The target is an enoyl-CoA hydratase/isomerase family protein from the Asgard group.

Target sequence: MSESKNFENLKIDFIDEGNYVIVSLNRPNRLNALNNHTLEEISEALESLEVDPRARCVVLRGTKDFTKKPAFSAGADLSERGFPDLDRDNLRHQSHAMYRRHKWYNQIEEFPKPLIAAVDGYALGGGFELVLVCDIIIASKRSTFGFPEIKRGIFPANGGTQRLIRHLGKYKVKELMFFGDHYSAEKMHEWGIVSYLVDDNKFEEFLHEKASWLGNAPTNSLFVIKKAIDYGAQVPLDIGLQFEQMGYAINSTSRDVTEGVSAFLEKRKPEFKGK

Starting minibinder sequence: DDDDDDDDDDDDDKKNRRKAVKLFFRMLDRIMRKLIRRGDDDSLERFELLRRMVRHIMRWFVDDEDTRRFLDRRMEDAYKEIKERQRERRRRRR

Predicted starting complex, target first:
């Protein structure tokens, strides 16, 4: 059980009434800055939750126990000295260090259940890059997004250039990254990055509503939808349709499909169990 | 008792899942053979995406490790053949 694992930089809350789990970044004194250990712990937590039937949906967020200002994450922890087994003066080791960080981001992105980024406060730099590997982005109106890396002579190197260019046009991505400015959650919603923009005082209620909906939805069907979209978008249409057909065929054996059809024919609400 | 009925339902689900897996293999074989015959510059990249998606589906729906290993071996053999045909096309274009 992932609940029995004590994480240094995360807080795990099982929300049994909604069949979902909250994974909170828990470095509030550092605005949830992402060091390598935090990224590793997120990946470990998700790997455990992949097989946990209590987690039919996962919410990734910053801890509500913040000491100064709310934050999802203010970015990479620049005080970190990298990996102890790699030599900073070796260019192949520097490239490999980024390869290791990319693997964690990729593992998080490939989580087989719905992953909500619940953003209340700062989502900056590596923190914004972590938001971009999630499936649904919910943000409070007070939330702030951006890539300030250029102001430090670095750039978004944890996949931000590549994931964002696939979602936005090149001029908006260059604007976000060239000037290092902060952007409102309203702007990110206008640009189609934020799925739901929510009043600050309604954020927690709305999050629970959406996470609970996914926690009671047919989990196998959600898995197939997610993989068909994510892999299908990378191939020509005729191959993507074959991905969809394959997913449909194996998903048709799920009990939730039988329940959904039966409930519809019997004019009752379905009770999906994620099987 | 209700628990025994639930166990019987599980057995039927497993039988249906096995049938769907067999159909899945036939569909996969057809796609793999199509990519092998084409052997064009994009076939290897498309096959790698297919392979990753198929691994996710199998890990999610299929508990049998031997079935997953058999599939992985078949996909690796197909990868090698697509790679060879792609090299042949490139040589002919020179």
């Amino acid at each position: 059980m992932s609940e029995s694992k004590n994480f240094e930089n995360l807080k795990i809350d099982f929300i049994d009434e909604g069949n979902y789990v909250i994974v909170s970044l828990n470095r509030p004194n550092r605005l949830n800055a992402l060091n390598n250990h935090t990224l590793e712990e997120i990946s470990e937590a998700l790997e455990s939750l992949e097989v946990d039937p209590r987690a039919r949906c996962v919410v990734l967020r910053g801890t509500k126990d913040f000491t100064k200002k709310p934050a999802f994450s203010a970015g990479a922890d620049l005080s970190e000295r990298g990996f102890p087994d790699l030599d900073r003066d070796n260019l192949r080791h520097q490239s490999h260090a980024m390869y290791r960080r990319h693997k964690w981001y990729n593992q998080i992105e490939e989580f087989p259940k719905p992953l909500i980024a619940a953003v209340d406060g700062y989502a900056l730099g590596g923190g914004f890059e972590l938001v971009l590997v999630c499936d649904i982005i919910i943000a409070s109106k007070r939330s702030t997004f951006g890539f300030p890396e250029i102001k430090r002579g670095i750039f978004p190197a944890n996949g931000g250039t590549q994931r964002l260019i696939r979602h936005l046009g090149k001029y908006k991505v260059k604007e976000l990254m060239f000037f290092g400015d902060h952007y409102s959650a309203e702007k990110m919603h206008e640009w189609g990055i934020v799925s739901y923009l929510v009043d600050d005082n309604k954020f927690e209620e709305f999050l629970h509503e959406k996470a609970s909906w996914l926690g009671n939805a047919p989990t196998n069907s959600l898995f197939v939808i997610k993989k068909a979209i994510d892999y299908g978008a990378q191939v020509p249409l005729d191959i993507g349709l074959q991905f969809e057909q394959m997913g449909y065929a194996i998903n048709s054996t799920s009990r939730d499909v039988t329940e959904g059809v039966s409930a519809f024919l019997e004019k009752r609400k379905p009770e999906f169990k994620g099987k | 008792d209700d628990d025994d009925d639930d166990d019987d339902d599980d057995d039927d689900d497993k039988k249906n899942r096995r049938k769907a897996v067999k159909l899945f293999f036939r569909m996969l074989d057809r796609i793999m053979r199509k990519l092998i015959r084409r052997g064009d510059d994009d076939s290897l990249e498309r096959f790698e995406l297919l392979r990753r998606m198929v691994r996710h589906i199998m890990r999610w729906f299929v508990d049998d490790e031997d079935t997953r290993r058999f599939l992985d071996r078949r996909m690796e053999d197909a990868y090698k053949e697509i790679k060879e045909r792609q090299r042949e096309r490139r040589r002919r274009r020179r």

All structures and binding effects described here are computed, not measured.

Problem 1. Trp60, in the binder's second helix, rests against target Pro112, Lys113, Thr219 and Phe223 and hydrogen-bonds to Asn220. Classify the W60I variant as affinity-enhancing, affinity-reducing or neutral.

Solution. Predicted to be affinity-reducing, so the starting sequence remains the working design. No reliable bound structure emerges. Isoleucine probably cannot cover the same surface as the broad indole ring, and its side chain cannot hydrogen-bond.

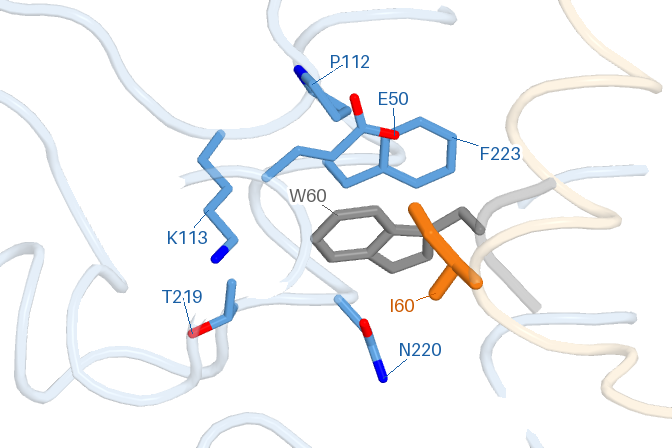
W60I, with the old side chain gray, the new one orange, and target Glu50, Pro112, Lys113, Thr219, Asn220 and Phe223 blue. These views use one predicted model apiece and draw its polar contacts as dashes; the text follows the consensus of the predictions, so the two can differ.

Problem 2. Next door, binder Phe61 contacts target Asn220, Phe223, Val224, Ile250 and Asn251. Is F61Y expected to enhance or reduce affinity?

Solution. It is expected to reduce it, and Phe61 stays. The variant's placement is uncertain, but the added hydroxyl may be hard to accommodate in this largely nonpolar site with the binder's present side chains around it.

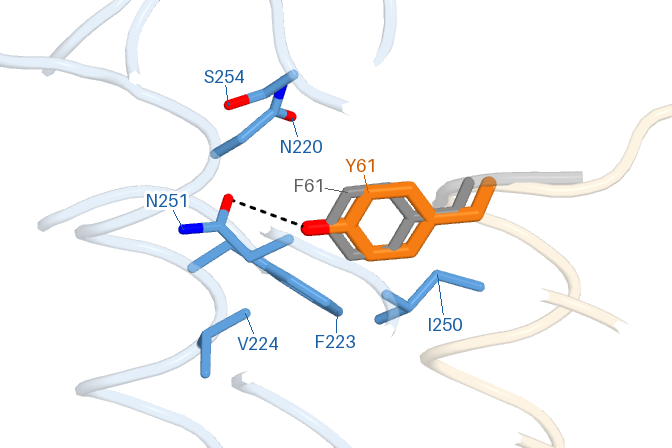
F61Y beside target Asn220, Phe223, Val224, Ile250 and Asn251.

Problem 3. Flanking binder Trp60 and Phe61, Arg59 forms a salt bridge with target Glu50, and the binder's loop residue Val62 grazes target Ile250. Might the R59Q, W60D, F61M, V62L variant bind more poorly?

Solution. Yes, much poorer binding is expected, and the changes are dropped. The complex cannot be modelled with confidence. Removing both aromatic rings and the salt bridge, while bringing a carboxylate to a nonpolar patch, plausibly adds up, though no single change can be blamed.

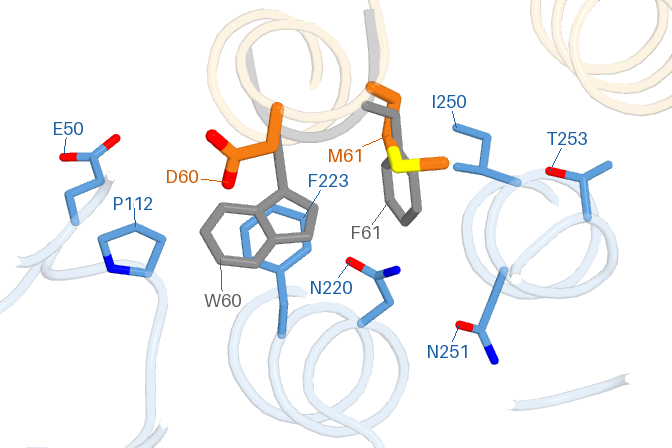
F61M and W60D near target Glu50, Pro112, Asn220, Phe223 and Ile250.

Problem 4. Arg17, in the binder's first helix, hydrogen-bonds to target Thr253, while Leu49, in its second, lies against target Tyr231, Gln234 and Val235. Describe how the R17Y, L49K variant binds compared with the working design.

Solution. It is predicted to bind more weakly and is set aside. There is no dependable structure to inspect. Lysine's charge may suit the tyrosine and valine surface poorly, but R17Y could also contribute.

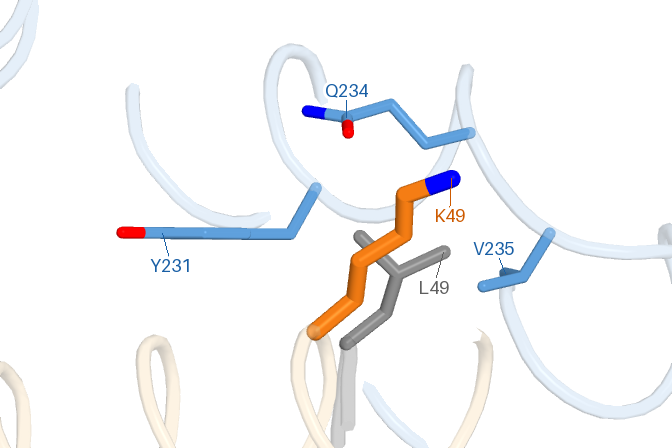
L49K beside target Tyr231, Gln234 and Val235.

Problem 5. Binder Phe24, in the first helix, touches target Met246. Binder His56, in the second, lies against target Lys227 and hydrogen-bonds to Glu110 and Tyr231. Are F24L and H56S together neutral for binding?

Solution. Yes, they are computed to be about neutral, and the working design stands. Binder Leu24 reaches target Met246 and Ile250, and binder Arg17 also meets that isoleucine. Binder Ser56 only brushes target Phe223, Lys227 and Tyr231. Either the histidine's hydrogen bonds matter little or the new packing offsets their loss.

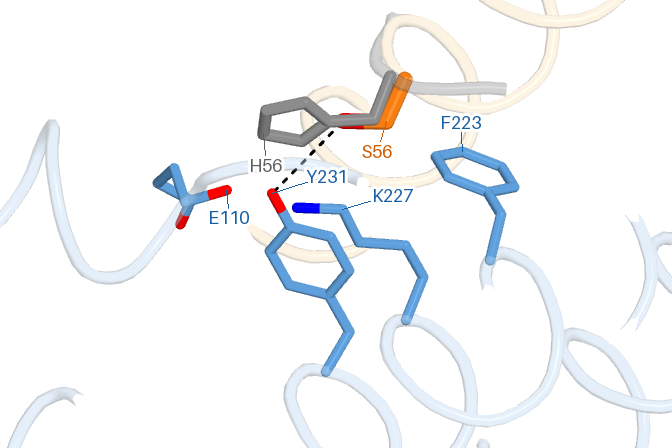
H56S with target Glu110, Phe223, Lys227 and Tyr231.

Problem 6. Early in the first helix, binder Asp6 and Asp10 skim target Arg255. Binder Arg17 and Arg59 pair with target Thr253 and Glu50, respectively. Is the D6P, D10E, R17E, R59K variant a stronger or weaker binder than the working design?

Solution. Neither: it is predicted to be about on par and is not adopted. Binder Pro6, Glu10 and Glu17 make no lasting contact, suggesting that the old interactions are dispensable. Binder Lys59, still positive, preserves the salt bridge.

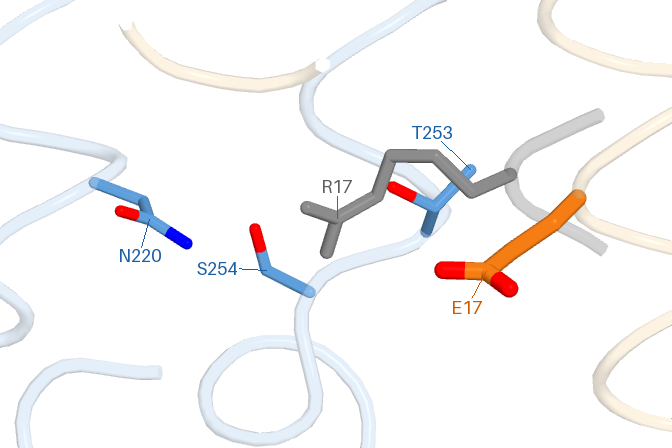
R17E near target Asn220, Thr253 and Ser254.

Problem 7. In the binder's first helix, Ala20 lightly touches target Ala249, Ile250 and Thr253, and binder Leu28 meets target Met246. Binder Arg17 and Arg59 retain their polar partners. Classify the R17L, A20I, L28M, R59M variant as affinity-enhancing, affinity-reducing or neutral.

Solution. Affinity-reducing, by prediction, so it is discarded. Its binding arrangement is unresolved. Methionine cannot form a salt bridge with target Glu50, and isoleucine may crowd the alanine's space, but these possibilities cannot be separated.

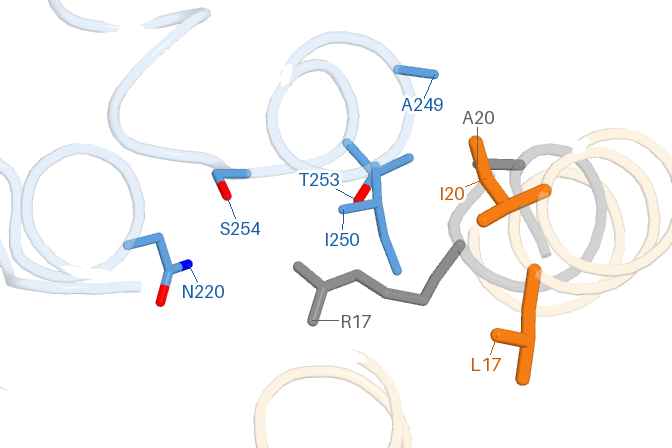
A20I and R17L near target Ala249, Ile250 and Thr253.

Problem 8. Binder Ile57, in the second helix, leans on target Ile250. Is I57A expected to enhance or reduce affinity?

Solution. It is expected to reduce it, and Ile57 is retained. No trustworthy complex is obtained, but trimming the side chain to a methyl group probably leaves a gap in the hydrophobic packing.

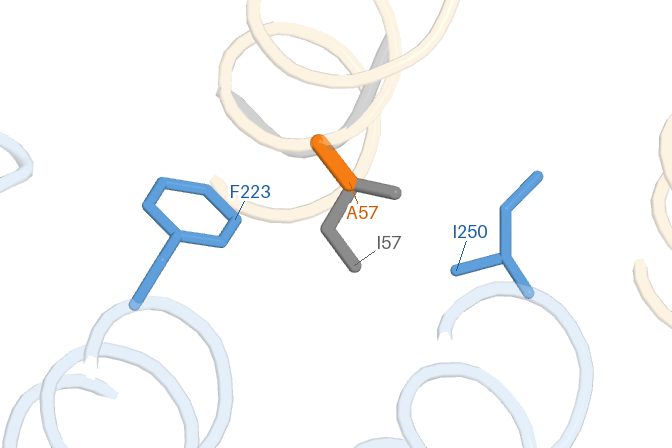
I57A with target Phe223 and Ile250.

Problem 9. Binder Leu49 sits against target Tyr231, Gln234 and Val235. Might the L49V variant be expected to bind more poorly?

Solution. No, it is predicted to bind better and becomes the working design. Val49 keeps those neighbours and adds target Phe243, while binder Arg52 gains a hydrogen bond to target Gln234. A compact side chain that remains nonpolar may let the helix settle more snugly.

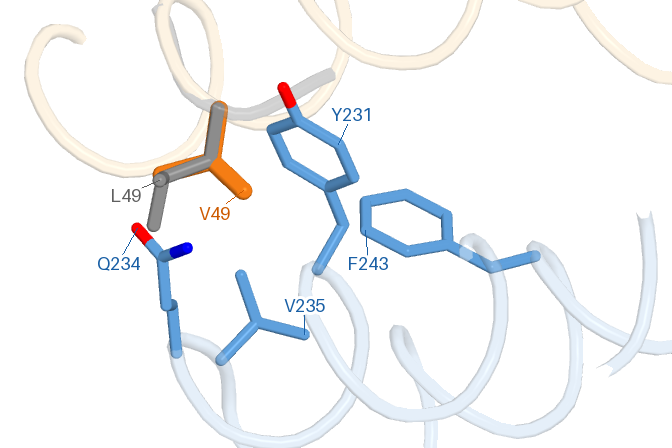
L49V among target Tyr231, Gln234, Val235 and Phe243.

Problem 10. Binder Phe24 now contacts target Met246 and Ile250, and binder Lys34 forms a salt bridge with target Asp238. In the second helix, binder Arg46 lies along target Val235, Pro236 and Ile239, and binder Leu50 meets target Phe243 and Met246. Describe how the F24N, K34R, R46E, L50R variant binds compared with the working design.

Solution. It is modelled to bind far more weakly and is rejected. The binder shifts, its Asn24 and Arg34 lack steady contacts, and its Glu46 touches target Pro236 and Ile239. Binder Arg50 stays against target Phe243 and hydrogen-bonds to Gln242. Binder Ile31 and Arg38 gain contacts, but salt bridges to target Arg255 disappear. A likely cause is placing polar groups at positions 24 and 50, opposite a hydrophobic surface.

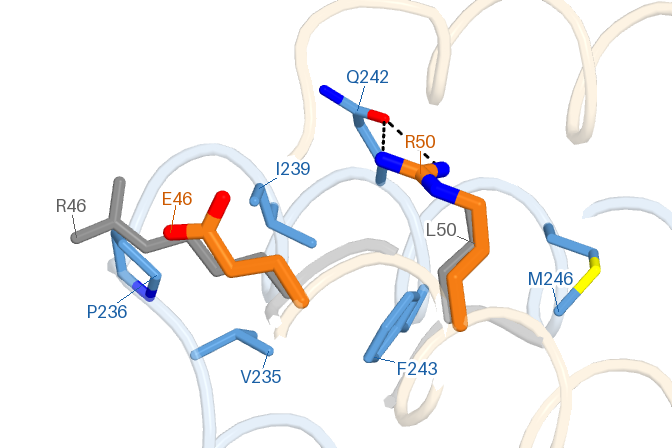
R46E and L50R with target Val235, Pro236, Ile239, Gln242, Phe243 and Met246.

Problem 11. Binder Ile31, in the first helix, rests on target Gln242, and binder Arg46 still spans target Val235, Pro236 and Ile239. Is the combination of I31T and R46S neutral for binding?

Solution. No, it is predicted to be beneficial, and both changes carry forward. Thr31 keeps the packing and adds a hydrogen bond to target Gln242, while binder Ser46 retains only target Val235. Binder Lys34 and Leu35 now reach target Ile239, although binder Arg17 loses its hydrogen bond. Threonine's hydroxyl suits the glutamine amide, and the small serine may free space; either could explain the gain.

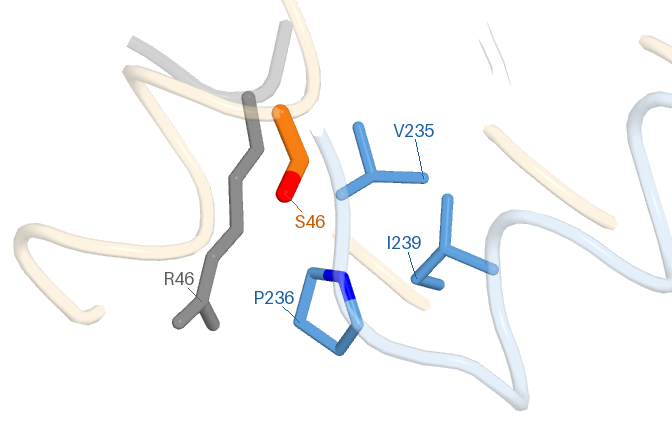
R46S beside target Val235, Pro236 and Ile239.

Problem 12. Binder Ala20 now sits against target Ile250, and binder Phe61 still contacts target Asn220, Phe223, Val224, Ile250 and Asn251. Is the A20V, F61M variant a stronger or weaker binder than the working design?

Solution. Much weaker, as computed, so neither change is kept. Binder Val20 touches target Ile250 and Thr253, but binder Met61 retains only target Ile250. New contacts from binder Lys34 and His56 do not compensate. Losing the ring probably leaves its site underfilled, though extra bulk at position 20 may also hurt.

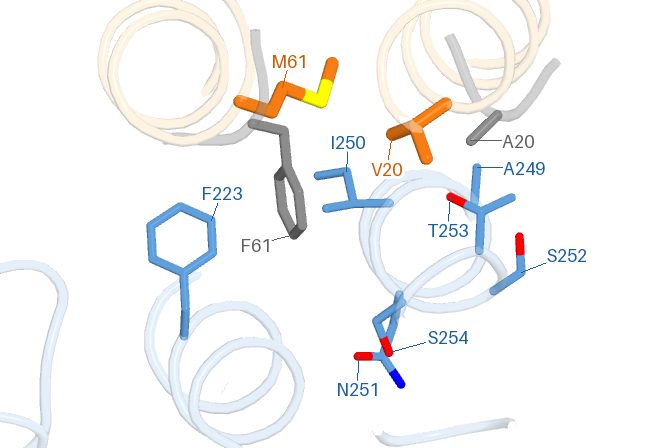
F61M and A20V with target Phe223, Ala249, Ile250, Asn251 and Thr253.

Problem 13. Consider binder Ala20 alone, with its methyl group against target Ile250. Classify the A20L variant as affinity-enhancing, affinity-reducing or neutral.

Solution. Predicted to be affinity-reducing, so alanine remains. Leucine contacts target Ser252 and Thr253 instead of Ile250, suggesting that it is too large for the original space.

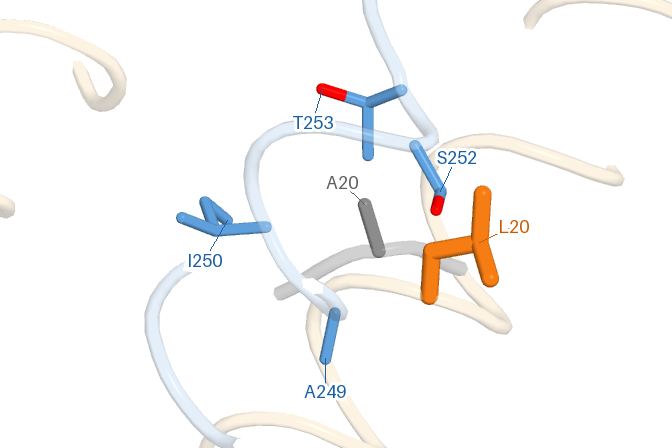
A20L beside target Ala249, Ile250, Ser252 and Thr253.

Problem 14. Binder Asn16 touches target Thr253, and binder Lys34 pairs with target Asp238 while resting on Ile239. In the second helix, binder Met53 meets target Tyr231 and Phe243, and binder Phe61 occupies its site by target Phe223 and Ile250. Are N16K, K34E, M53F and F61Y together expected to enhance or reduce affinity?

Solution. They are expected to enhance it, and all enter the working design. Binder Lys16 keeps the threonine contact, Glu34 disengages, and Leu50 loses target Met246. Binder Phe53 spreads across target Lys227, Tyr231, Phe243 and Met246. Binder Tyr61 contacts target Phe223, Val224 and Ile250 and hydrogen-bonds to Asn251. Since F61Y alone is unfavorable in the starting design, the broader packing of Phe53 is a plausible contributor, but no variant isolates it.

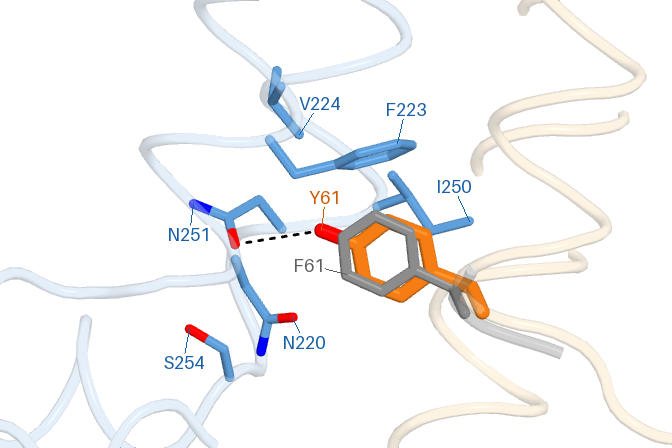
F61Y among target Asn220, Phe223, Val224, Ile250 and Asn251.

Problem 15. Binder Ala20 and Tyr61 both touch target Ile250, and the tyrosine hydrogen-bonds to target Asn251. Might the A20G, Y61F variant bind more poorly?

Solution. No, predicted binding is similar, and the working design is unchanged. Gly20 makes only glancing contact. Binder Phe61 rests against its earlier partners, including target Asn220 and Asn251, and binder Leu50 regains target Met246. The ring at position 61 appears to matter more than the hydroxyl.

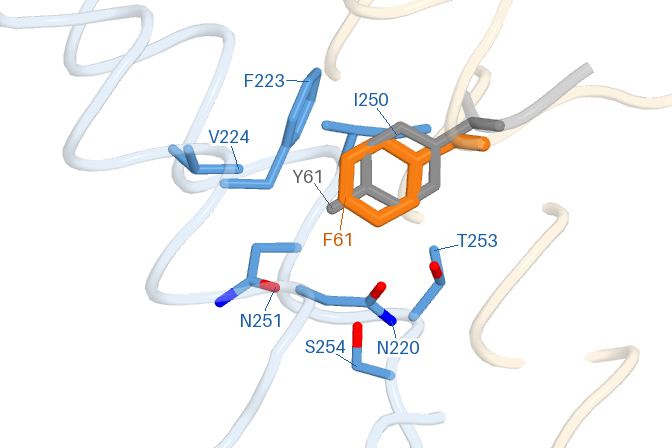
Y61F among target Asn220, Phe223, Val224, Ile250 and Asn251.

Problem 16. Binder Met27, in the first helix, lies against target Gln245 and Met246. Binder His56 contacts target Glu110, Lys227 and Tyr231, hydrogen-bonding to the tyrosine. Describe how the M27I, H56A variant binds compared with the working design.

Solution. It is predicted to bind about equally well and is not taken up. Binder Ile27 keeps methionine's partners, while Ala56 touches only target Lys227. Binder Arg30 gains hydrogen bonds to target Gln242 and Gln245 as binder Thr31 loses its own. The histidine again seems replaceable, although these rearrangements could mask a cost.

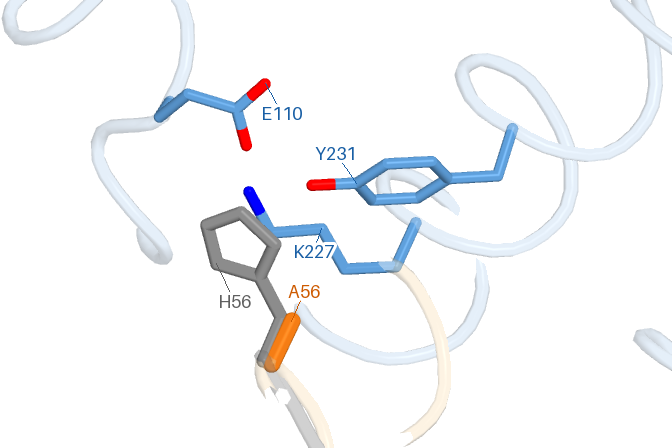
H56A with target Glu110, Lys227 and Tyr231.

The best design overall is the variant from Problem 14. It carries N16K, I31T, K34E, R46S, L49V, M53F and F61Y, has a confidently modelled interface, and is predicted to bind far better than the start.

Final sequence: DDDDDDDDDDDDDKKKRRKAVKLFFRMLDRTMRELIRRGDDDSLESFEVLRRFVRHIMRWYVDDEDTRRFLDRRMEDAYKEIKERQRERRRRRR

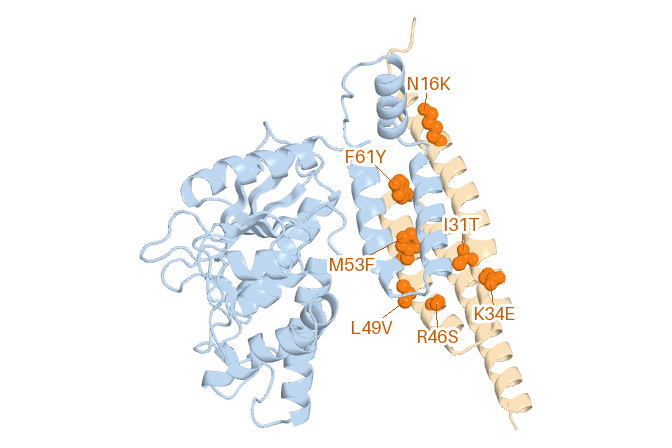
The whole final complex, with the target pale blue, the binder pale orange, and side chains that differ from the start as orange spheres.

The predictions favor a binder whose second helix supplies broad hydrophobic contact. That means tryptophan at position 60 against target Pro112 and Phe223, phenylalanine or (in the final setting) tyrosine at 61, and isoleucine at 57 against target Ile250. Near target Tyr231 and Phe243, they favor compact valine at 49 and leucine at 50. Phenylalanine at 53 and serine at 46 are supported only in combination with other changes.

On the binder's first helix, the predictions favor a small residue at 20, nonpolar side chains at 24, 27 and 28 around target Met246 and, again in combination, threonine at 31 facing target Gln242. A positive residue at 59 preserves the salt bridge to target Glu50, whereas the polar contacts of binder positions 17, 34 and 56 appear negotiable. The changes to avoid are those that remove the rings at 60 or 61, shrink 57, enlarge 20, or put polar or charged groups at 24, 49 or 50, though this last warning rests on variants with several changes.